# Designing a minibinder against a dTTP/UTP pyrophosphatase

The target is a dTTP/UTP pyrophosphatase from Spirochaetota, or possibly one domain of it.

Target sequence: MYGEPILLASESSRRGSILESIRIPFIRVMPSIDETAFDDLDPGERVIALATTKAKRGNSIWFEKTQRERVVKSSIEKYLEKGSFDRECLREPRFVLGADTLVAFKISEGWITLGKPANKLEAFEMLSMEAGKRQTVFSGLCLLDMASNRYYPALSISEVKFAPMTPEEISWYLCFEEWSGAAGAYRIQEIGSCFIEEIRGSSSGVMGLPIHELYGILRESGYLDP

Starting binder, 79 residues: SKKRRLRLRFFLESVREFAEEVIREGGPAQKKFFIPQLKIIIESLQKRREKYEDEDDRRVASEVIEGARGLLARVKAAL

In silico complex, binder last:
């Protein structure tokens, strides 16, 4: 996949790795936002709202940066993330990508939701709730075209079935630090895969950047056009 | 908030499942491992309760703390 760099409005290193794996060049911006602002929404609506807010914030941050630091076309290469593909990336970014991922359990009263753990103890708590249970993973995307101010949202919904885990197994897993920055305190590709019995849906959606849905909005927005 | 209270209760039930399995199926080593984990959980819940502004959140956190203390006592007694 080729084009100008995408502004990735995400603190997640995993989302950057996914973009790199599909050869999309990107520049990371950190969209520090109040993630509690949409707590009352259903999980699907919430992840889209958060992804959209992150894209908006990323746009604002990049605009301020280009004014203050005089970012010009010929200097774009120095802002590329390490390991991003560079294919004549003298073009200025046009698109901002926001994303959000939420682990949820359906209950009679609604949803119990898990975001990213703030510390190792919260990671233990999340894994305690996940052990032996089926969860729903919501991944929201929003691509913002900075030139037209048009938004392209997308949603990925998947299910993950966890194997039973003992408190000892949870403590063992937490030693590998995979929980840091991961919704639900786990990663499906690495050691966390030891505890995943089944995934129904998008593995990249569970990882936090649903590639099929991303491809759809990249096409719709014209990012992929020559 | 109602969502926080539901999550606290869901978490307690998950801890209860661990404790009951450790009591029925666990040997002394598993019980001795789980006791400090329960103490850490209780301490974390106490610190979070102090930061809650909602009176209902504090009340539910206190119920969950008391439930976790009861589980701690049961695991110790089974040791």
């Amino acid at each position: 996949m080729y084009g100008e760099p995408i502004l990735l409005a995400s603190e997640s290193s995993r989302r950057g790795s996914i973009l790199e794996s599909i050869r999309i060049p990107f520049i990371r911006v950190m969209p520090s936002i109040d993630e509690t602002a949409f707590d009352d929404l259903d999980p699907g609506e919430r992840v889209i709202a958060l992804a959209t807010t992150k894209a908006k914030r990323g746009n604002s941050i990049w605009f301020e940066k280009t004014q203050r630091e005089r970012v010009v076309k010929s200097s774009i290469e120095k802002y590329l993330e390490k390991g991003s593909f560079d294919r004549e990336c003298l073009r200025e970014p046009r698109f901002v990508l926001g994303a959000d991922t939420l682990v949820a359990f359906k209950i009679s009263e609604g949803w119990i939701t898990l975001g990213k753990p703030a510390n190792k103890l919260e990671a233990f708590e999340m894994l305690s709730m996940e052990a032996g249970k089926r969860q729903t993973v919501f991944s929201g995307l929003c691509l913002l075209d900075m030139a037209s101010n048009r938004y392209y949202p997308a949603l990925s919904i998947s299910e993950v079935k966890f194997a039973p885990m003992t408190p000892e197994e949870i403590s063992w897993y937490l030693c590998f630090e995979e929980w840091s920055g991961a919704a639900g305190a786990y990663r499906i590709q690495e050691i966390g895969s030891c505890f995943i019995e089944e995934i129904r849906g998008s593995s990249s959606g569970v990882m936090g950047l649903p590639i099929h849905e991303l491809y759809g909005i990249l096409r719709e927005s014209g990012y992929l056009d020559p | 908030s109602k969502k926080r209270r539901l999550r606290l209760r869901f978490f307690l039930e998950s801890v209860r499942e661990f404790a009951e399995e450790v009591i029925r199926e666990g040997g002394p080593a598993q019980k001795k491992f789980f006791i400090p984990q329960l103490k850490i959980i209780i301490e974390s819940l106490q610190k979070r309760r102090e930061k809650y502004e909602d009176e209902d959140d504090r009340r539910v956190a206190s119920e969950v703390i008391e439930g976790a203390r009861g589980l701690l006592a049961r695991v110790k007694a089974a040791l």

The target's site spans strand residues Phe105, Trp111 to Leu114 and Lys133, nearby loops, and helical surfaces from Leu121 to Met129 and Pro167 to Ser171. The binder meets it with its first two helices and starts as the current lead. All structures and outcomes here are computed predictions, untested by experiment.

## K3M and R7L

Q: What happens with K3M and R7L in the binder's first helix?

A: The variant is predicted to bind far worse. Lys3 hydrogen-bonds to the backbone of target Asp39 and Leu41, while Arg7 bonds to the Thr113 backbone and pairs with Glu122. Methionine and leucine side chains cannot form such bonds, which may be why no reliable pose emerges.

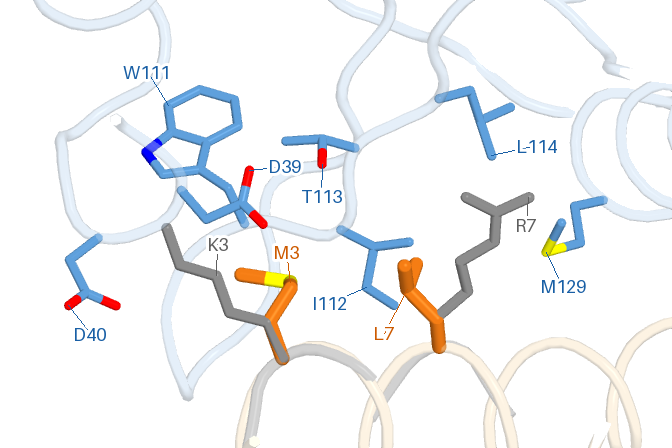
Binder changes R7L and K3M near target Asp39, Thr113 and Met129, with old side chains gray, new ones orange and target residues blue. Only one of the repeated predictions is pictured each time, with dashes for its possible hydrogen bonds; a bond that most other predictions lack is treated as absent in the text.

## K3A, L6F and F10L

Q: How do K3A, L6F and F10L fare in the same helix?

A: They are computed to be strongly unfavorable. In the lead, Leu6 rests against target Ile107 and Glu109, and Phe10 against Phe105, Ile112, Met129 and Lys133. The binder shifts, none of the new side chains keeps a stable contact, and Arg7 loses its salt bridge.

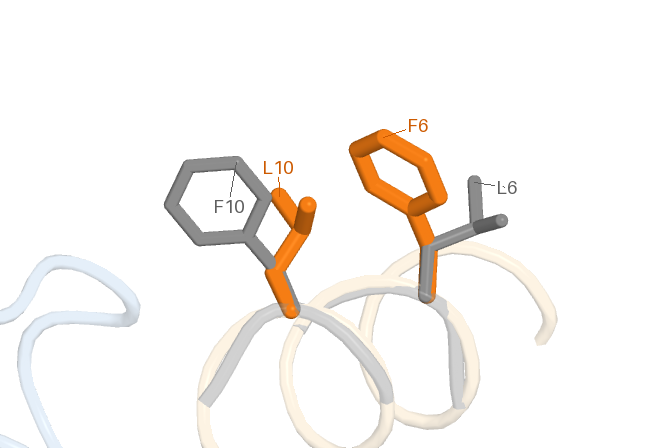
Binder changes F10L and L6F, with no target residue drawn.

## F10I and E17Y

Q: What about F10I with E17Y, also in the first helix?

A: The pair badly underperforms in silico, leaving the binder's placement uncertain. Isoleucine may cover the target's hydrophobic patch less well than the Phe10 ring, and tyrosine cannot reproduce Glu17's salt bridge to target Lys133.

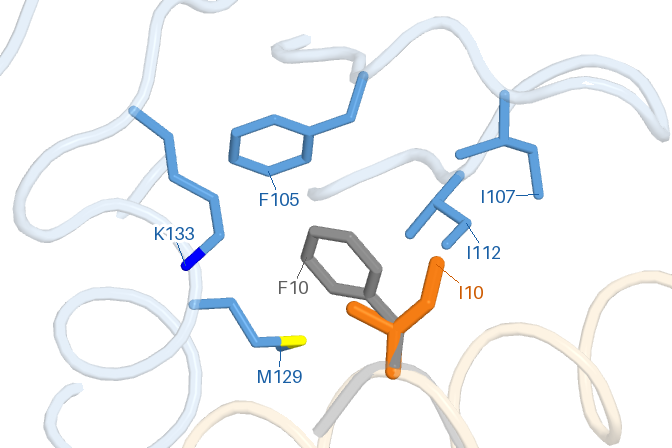
Binder change F10I beside target Phe105, Ile112 and Met129.

## K3Q and K76Q

Q: What follows from K3Q in the first helix and K76Q in the third?

A: This step is predicted to strengthen binding, and it becomes the current lead. Where Lys3 reached target Asp39 and Leu41, Gln3 hydrogen-bonds to the backbone of Trp111 and Thr113 and to the Thr113 side chain. Its amide can both donate and accept hydrogen bonds, which suits an exposed strand edge.

Binder Leu6 also gains target Ile112 and Phe11 gains Ser128, while Phe10 loses Lys133. Position 76 has no lasting target contact either way, so Gln3 is the likelier cause, though it is not tested alone.

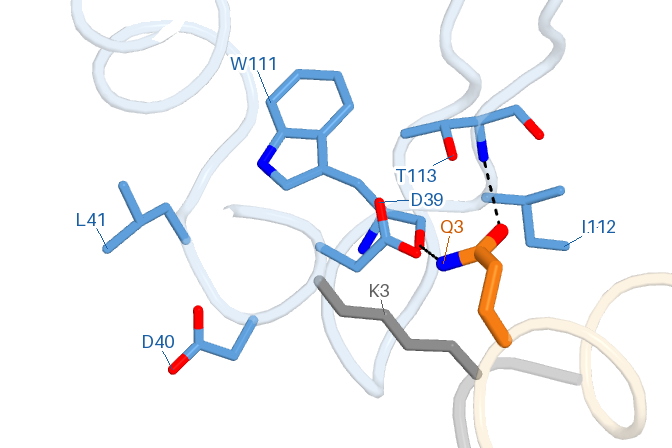
Binder change K3Q among target Asp39, Leu41, Trp111 and Thr113.

## R7H, F10Y and F11I

Q: How does the first helix take R7H, F10Y and F11I?

A: This variant is predicted to bind much worse than the current lead. His7 bonds to the target's Thr113 backbone but lacks Arg7's contacts with Ile112 and Glu122. Tyr10 keeps the partners of Phe10, and Ile11 holds Glu125 and Met129 but loses Ser128. The lost salt bridge may matter, but these modest differences do not clearly explain so large a drop.

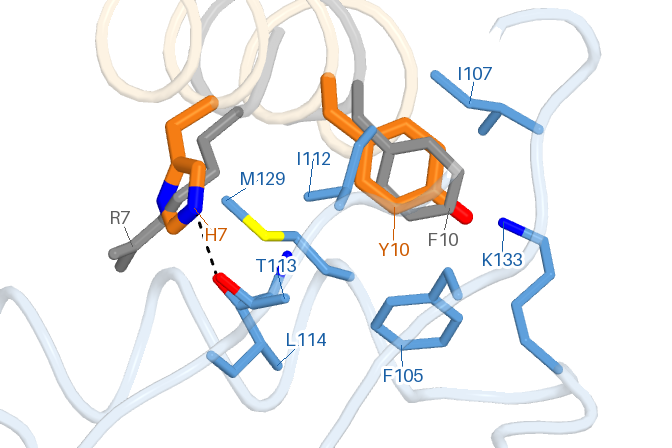
Binder changes R7H and F10Y near target Phe105, Ile112, Thr113 and Met129.

## R7W, F10L and R48N

Q: What if R7W and F10L are combined with R48N in the second helix?

A: The set is computed to be highly unfavorable, and no dependable pose results. Binder Arg7 and Arg48 pair with target Glu122 and Glu125, and both positive charges disappear, along with the Phe10 ring. Any of these losses could contribute.

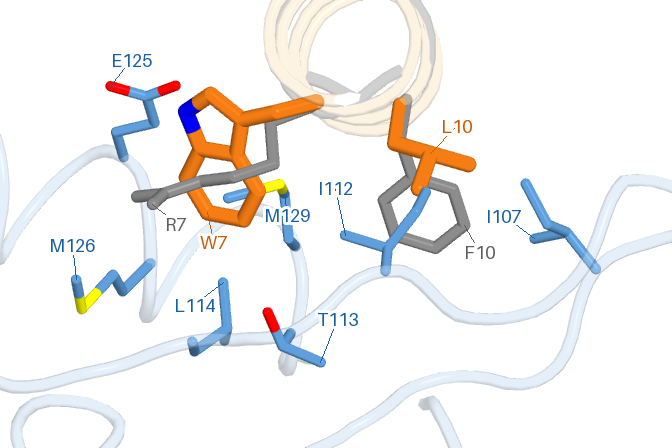
Binder changes R7W and F10L near target Ile112, Glu125 and Met129.

## F11I and F34M

Q: What comes of F11I and F34M, one in each interface helix?

A: They are predicted to weaken binding sharply, and the modelled complex is unreliable. In the lead, Phe11 lies over target Glu125, Ser128 and Met129, and Phe34 meets Pro167. Flat rings pack well against proline, so flexible methionine may be a poor substitute, and branched isoleucine may fit awkwardly at position 11.

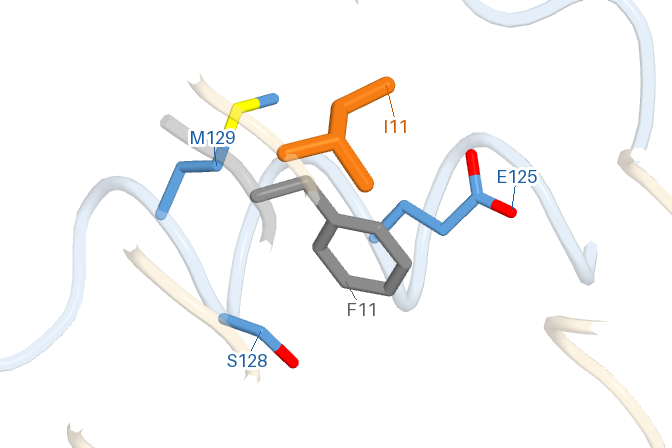
Binder change F11I beside target Glu125, Ser128 and Met129.

## Q3R, F10E and S14D

Q: How do Q3R, F10E and S14D affect the first helix?

A: The variant underperforms by a wide margin in silico. The binder docks differently: Arg3 and Glu10 find no consistent partner, and position 14 leaves target Ser128 and Met129 for Phe85. Burying acidic groups against the hydrophobic surface around Met129 is probably costly.

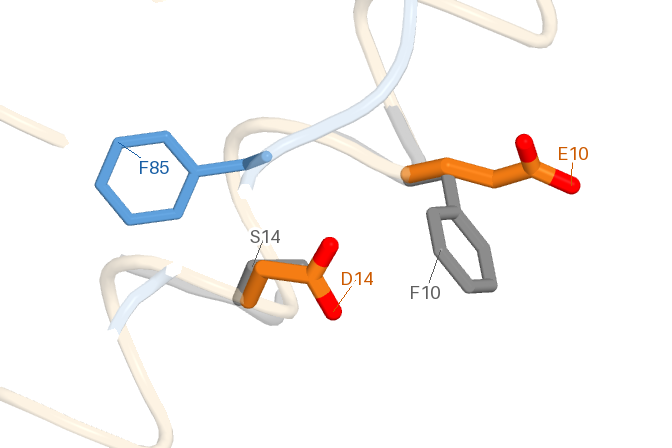
Binder changes S14D and F10E with target Phe85.

## Q3K and F33Y

Q: What is the effect of Q3K with F33Y in the second helix?

A: The pair is predicted to bind worse. Lys3 abandons the target's Trp111 and Thr113 for the backbone of Asp39 and Leu41, close to the like charge of Arg46. Tyr33 preserves the packing against Pro167 and Glu168 and adds a hydrogen bond to Ser171. The loss therefore seems to come from position 3, though the changes are not separated.

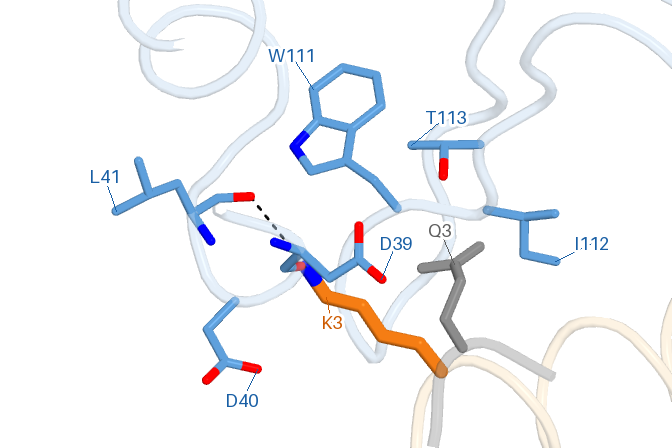
Binder change Q3K among target Asp39, Leu41, Trp111 and Thr113.

## L6R, F11L and Q37V

Q: What do L6R and F11L in the first helix do alongside Q37V in the second?

A: Together they outperform the current lead in silico and replace it. Arg6 keeps Leu6's packing against target Ile107, Glu109 and Ile112 and adds hydrogen bonds to the backbone of Glu109 and Trp111. Arginine's long stem and polar tip can serve both purposes.

Val37 sets a hydrophobic side chain against target Phe124, which Gln37 only grazed. Leu11 retains just Glu125, while Phe10 regains Lys133. The new bonds and packing plausibly explain the gain, but no single change can be credited.

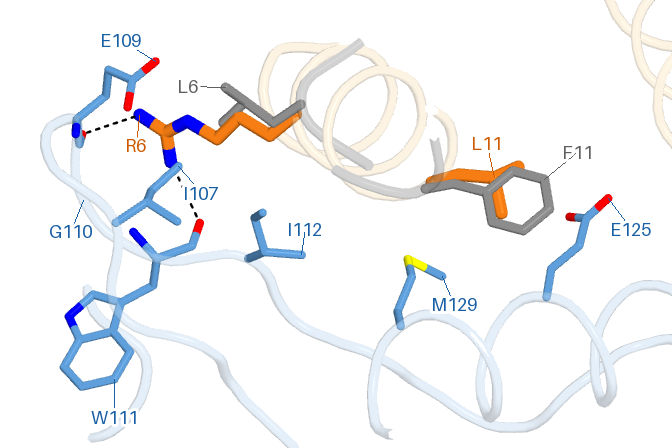
Binder changes L6R and F11L near target Ile107, Glu109, Trp111 and Glu125.

## S14E and E17D

Q: How do S14E and E17D play out in the first helix?

A: Binding is predicted to weaken greatly. In the lead, Ser14 fits against target Ser128 and Met129, and Glu17 reaches Lys133. The variant sits in another pose, with both new acids paired to target Arg87. Position 14 may lack room for a charged group, and the shorter Asp17 may not reach the lysine.

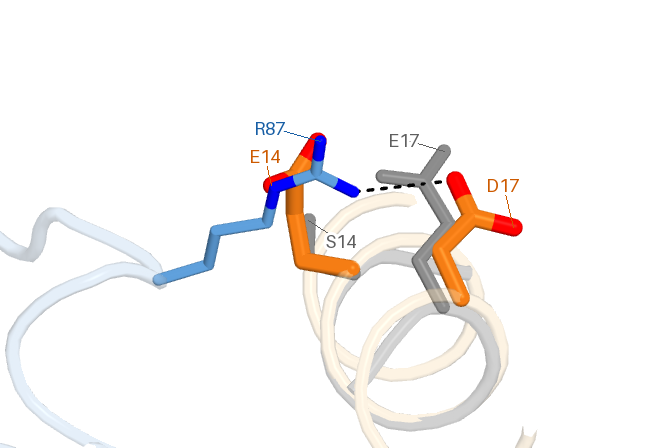
Binder changes S14E and E17D with target Arg87.

## Q3L and F33V

Q: Where do Q3L and F33V leave the design?

A: It is predicted to bind far worse, with no trustworthy placement. Leucine cannot make Gln3's hydrogen bonds to target Trp111 and Thr113. In the second helix, valine is probably too small to span Pro167 and Glu168 as Phe33 does.

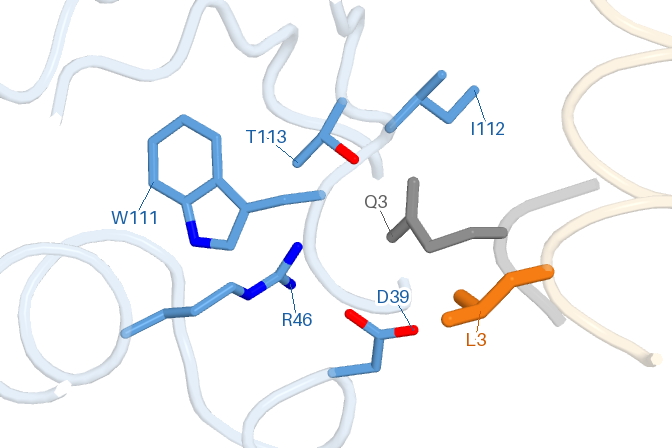
Binder change Q3L near target Arg46, Trp111 and Thr113.

## E17P, Q30E and I41P

Q: What results from E17P in the first helix with Q30E and I41P in the second?

A: The combination is computed to be very unfavorable, and its pose is unresolved. Proline tends to break helices, and here it also displaces Glu17, which pairs with target Lys133, and Ile41, which touches Phe124. Glu30 could also repel target Glu168, which Gln30 just brushes.

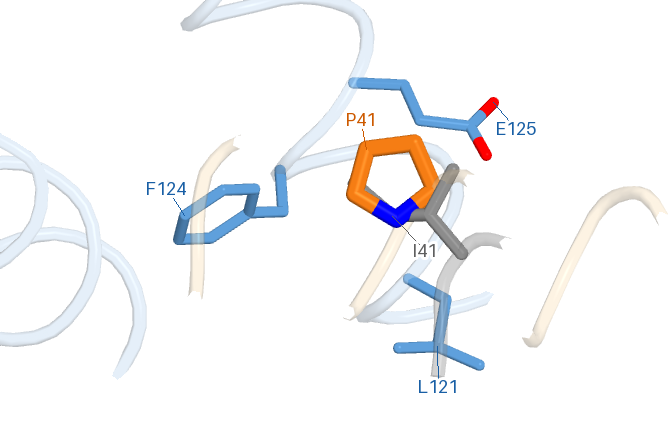
Binder change I41P near target Leu121, Phe124 and Glu125.

## F10E, F18M and F33K

Q: What happens with F10E, F18M and F33K, across both interface helices?

A: The variant severely underperforms in silico. In the lead, Phe18 covers target Ser128, Pro167 and Ile170, between the patches held by Phe10 and Phe33. The binder now moves, with Glu10 at target Tyr79, Met18 at Arg87 and Leu90, and Lys33 at Glu92. The rings probably help anchor the original pose.

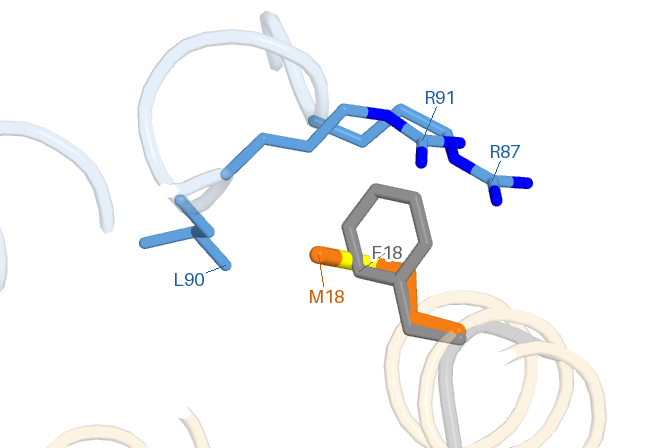
Binder change F18M near target Arg87, Leu90 and Arg91.

## Q3R and F18E

Q: How does Q3R fare with F18E, at opposite ends of the first helix?

A: They are predicted to weaken binding substantially. The pose shifts, Arg3 has no stable partner, and Arg6 loses target Ile107, Glu109 and Trp111. Glu18 lies against Leu90 and forms a salt bridge with Arg91, which apparently cannot offset the lost strand bonds and packing at Pro167.

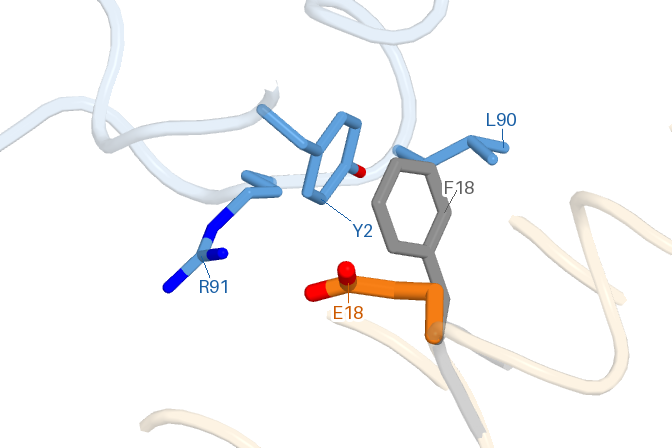
Binder change F18E near target Leu90 and Arg91.

## R7F, F33E and S44N

Q: What about R7F in the first helix with F33E and S44N in the second?

A: This step is computed to be strongly unfavorable and yields no credible pose. Phenylalanine cannot make Arg7's hydrogen bond to the target's Thr113 backbone, and Glu33 would put a negative charge beside Glu168. Ser44 only skims Leu121, so its contacts say little about the result.

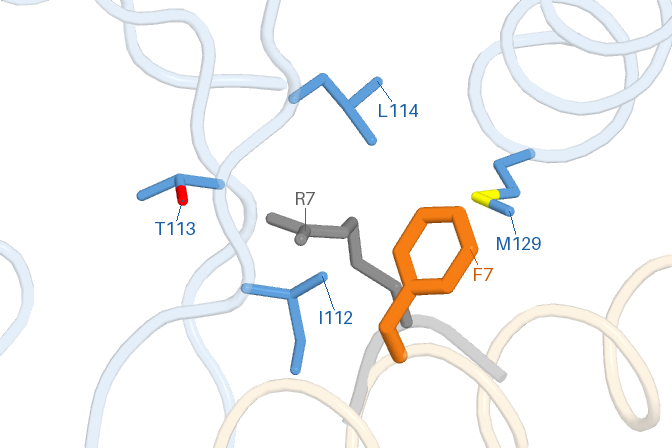
Binder change R7F near target Ile112, Thr113 and Met129.

## The resulting design

The best design carries K3Q, L6R, F11L, Q37V and K76Q. It is predicted to bind better than the start, with a confidently modelled interface.

Final sequence: SKQRRRRLRFLLESVREFAEEVIREGGPAQKKFFIPVLKIIIESLQKRREKYEDEDDRRVASEVIEGARGLLARVQAAL

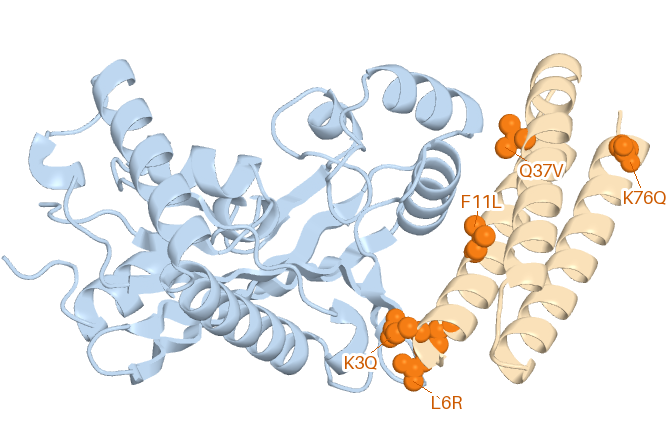
The whole final complex, with the target pale blue, the binder pale orange and side chains that differ from the start as orange spheres.

## What this target wants

The predictions favor hydrogen-bonding side chains along the target's Glu109 to Thr113 stretch: glutamine at binder position 3 and arginine at 6 and 7. They favor phenylalanine at 10, against target Phe105, Ile112 and Met129, and at 18, 33 and 34, around Pro167. Small Ser14 fits beside target Met129 and Leu11 meets Glu125, while aliphatic Val37, Ile40 and Ile41 cover Leu121 and Phe124. Binder Glu17 and Arg48 complement the charges of target Lys133 and Glu125.

The predictions disfavor acids at binder positions 10, 14, 18 and 33, hydrophobic or positive side chains at 3, hydrophobic ones at 7, and prolines within the interface helices. Because every step combines changes, these preferences are inferred from groups rather than established for single residues.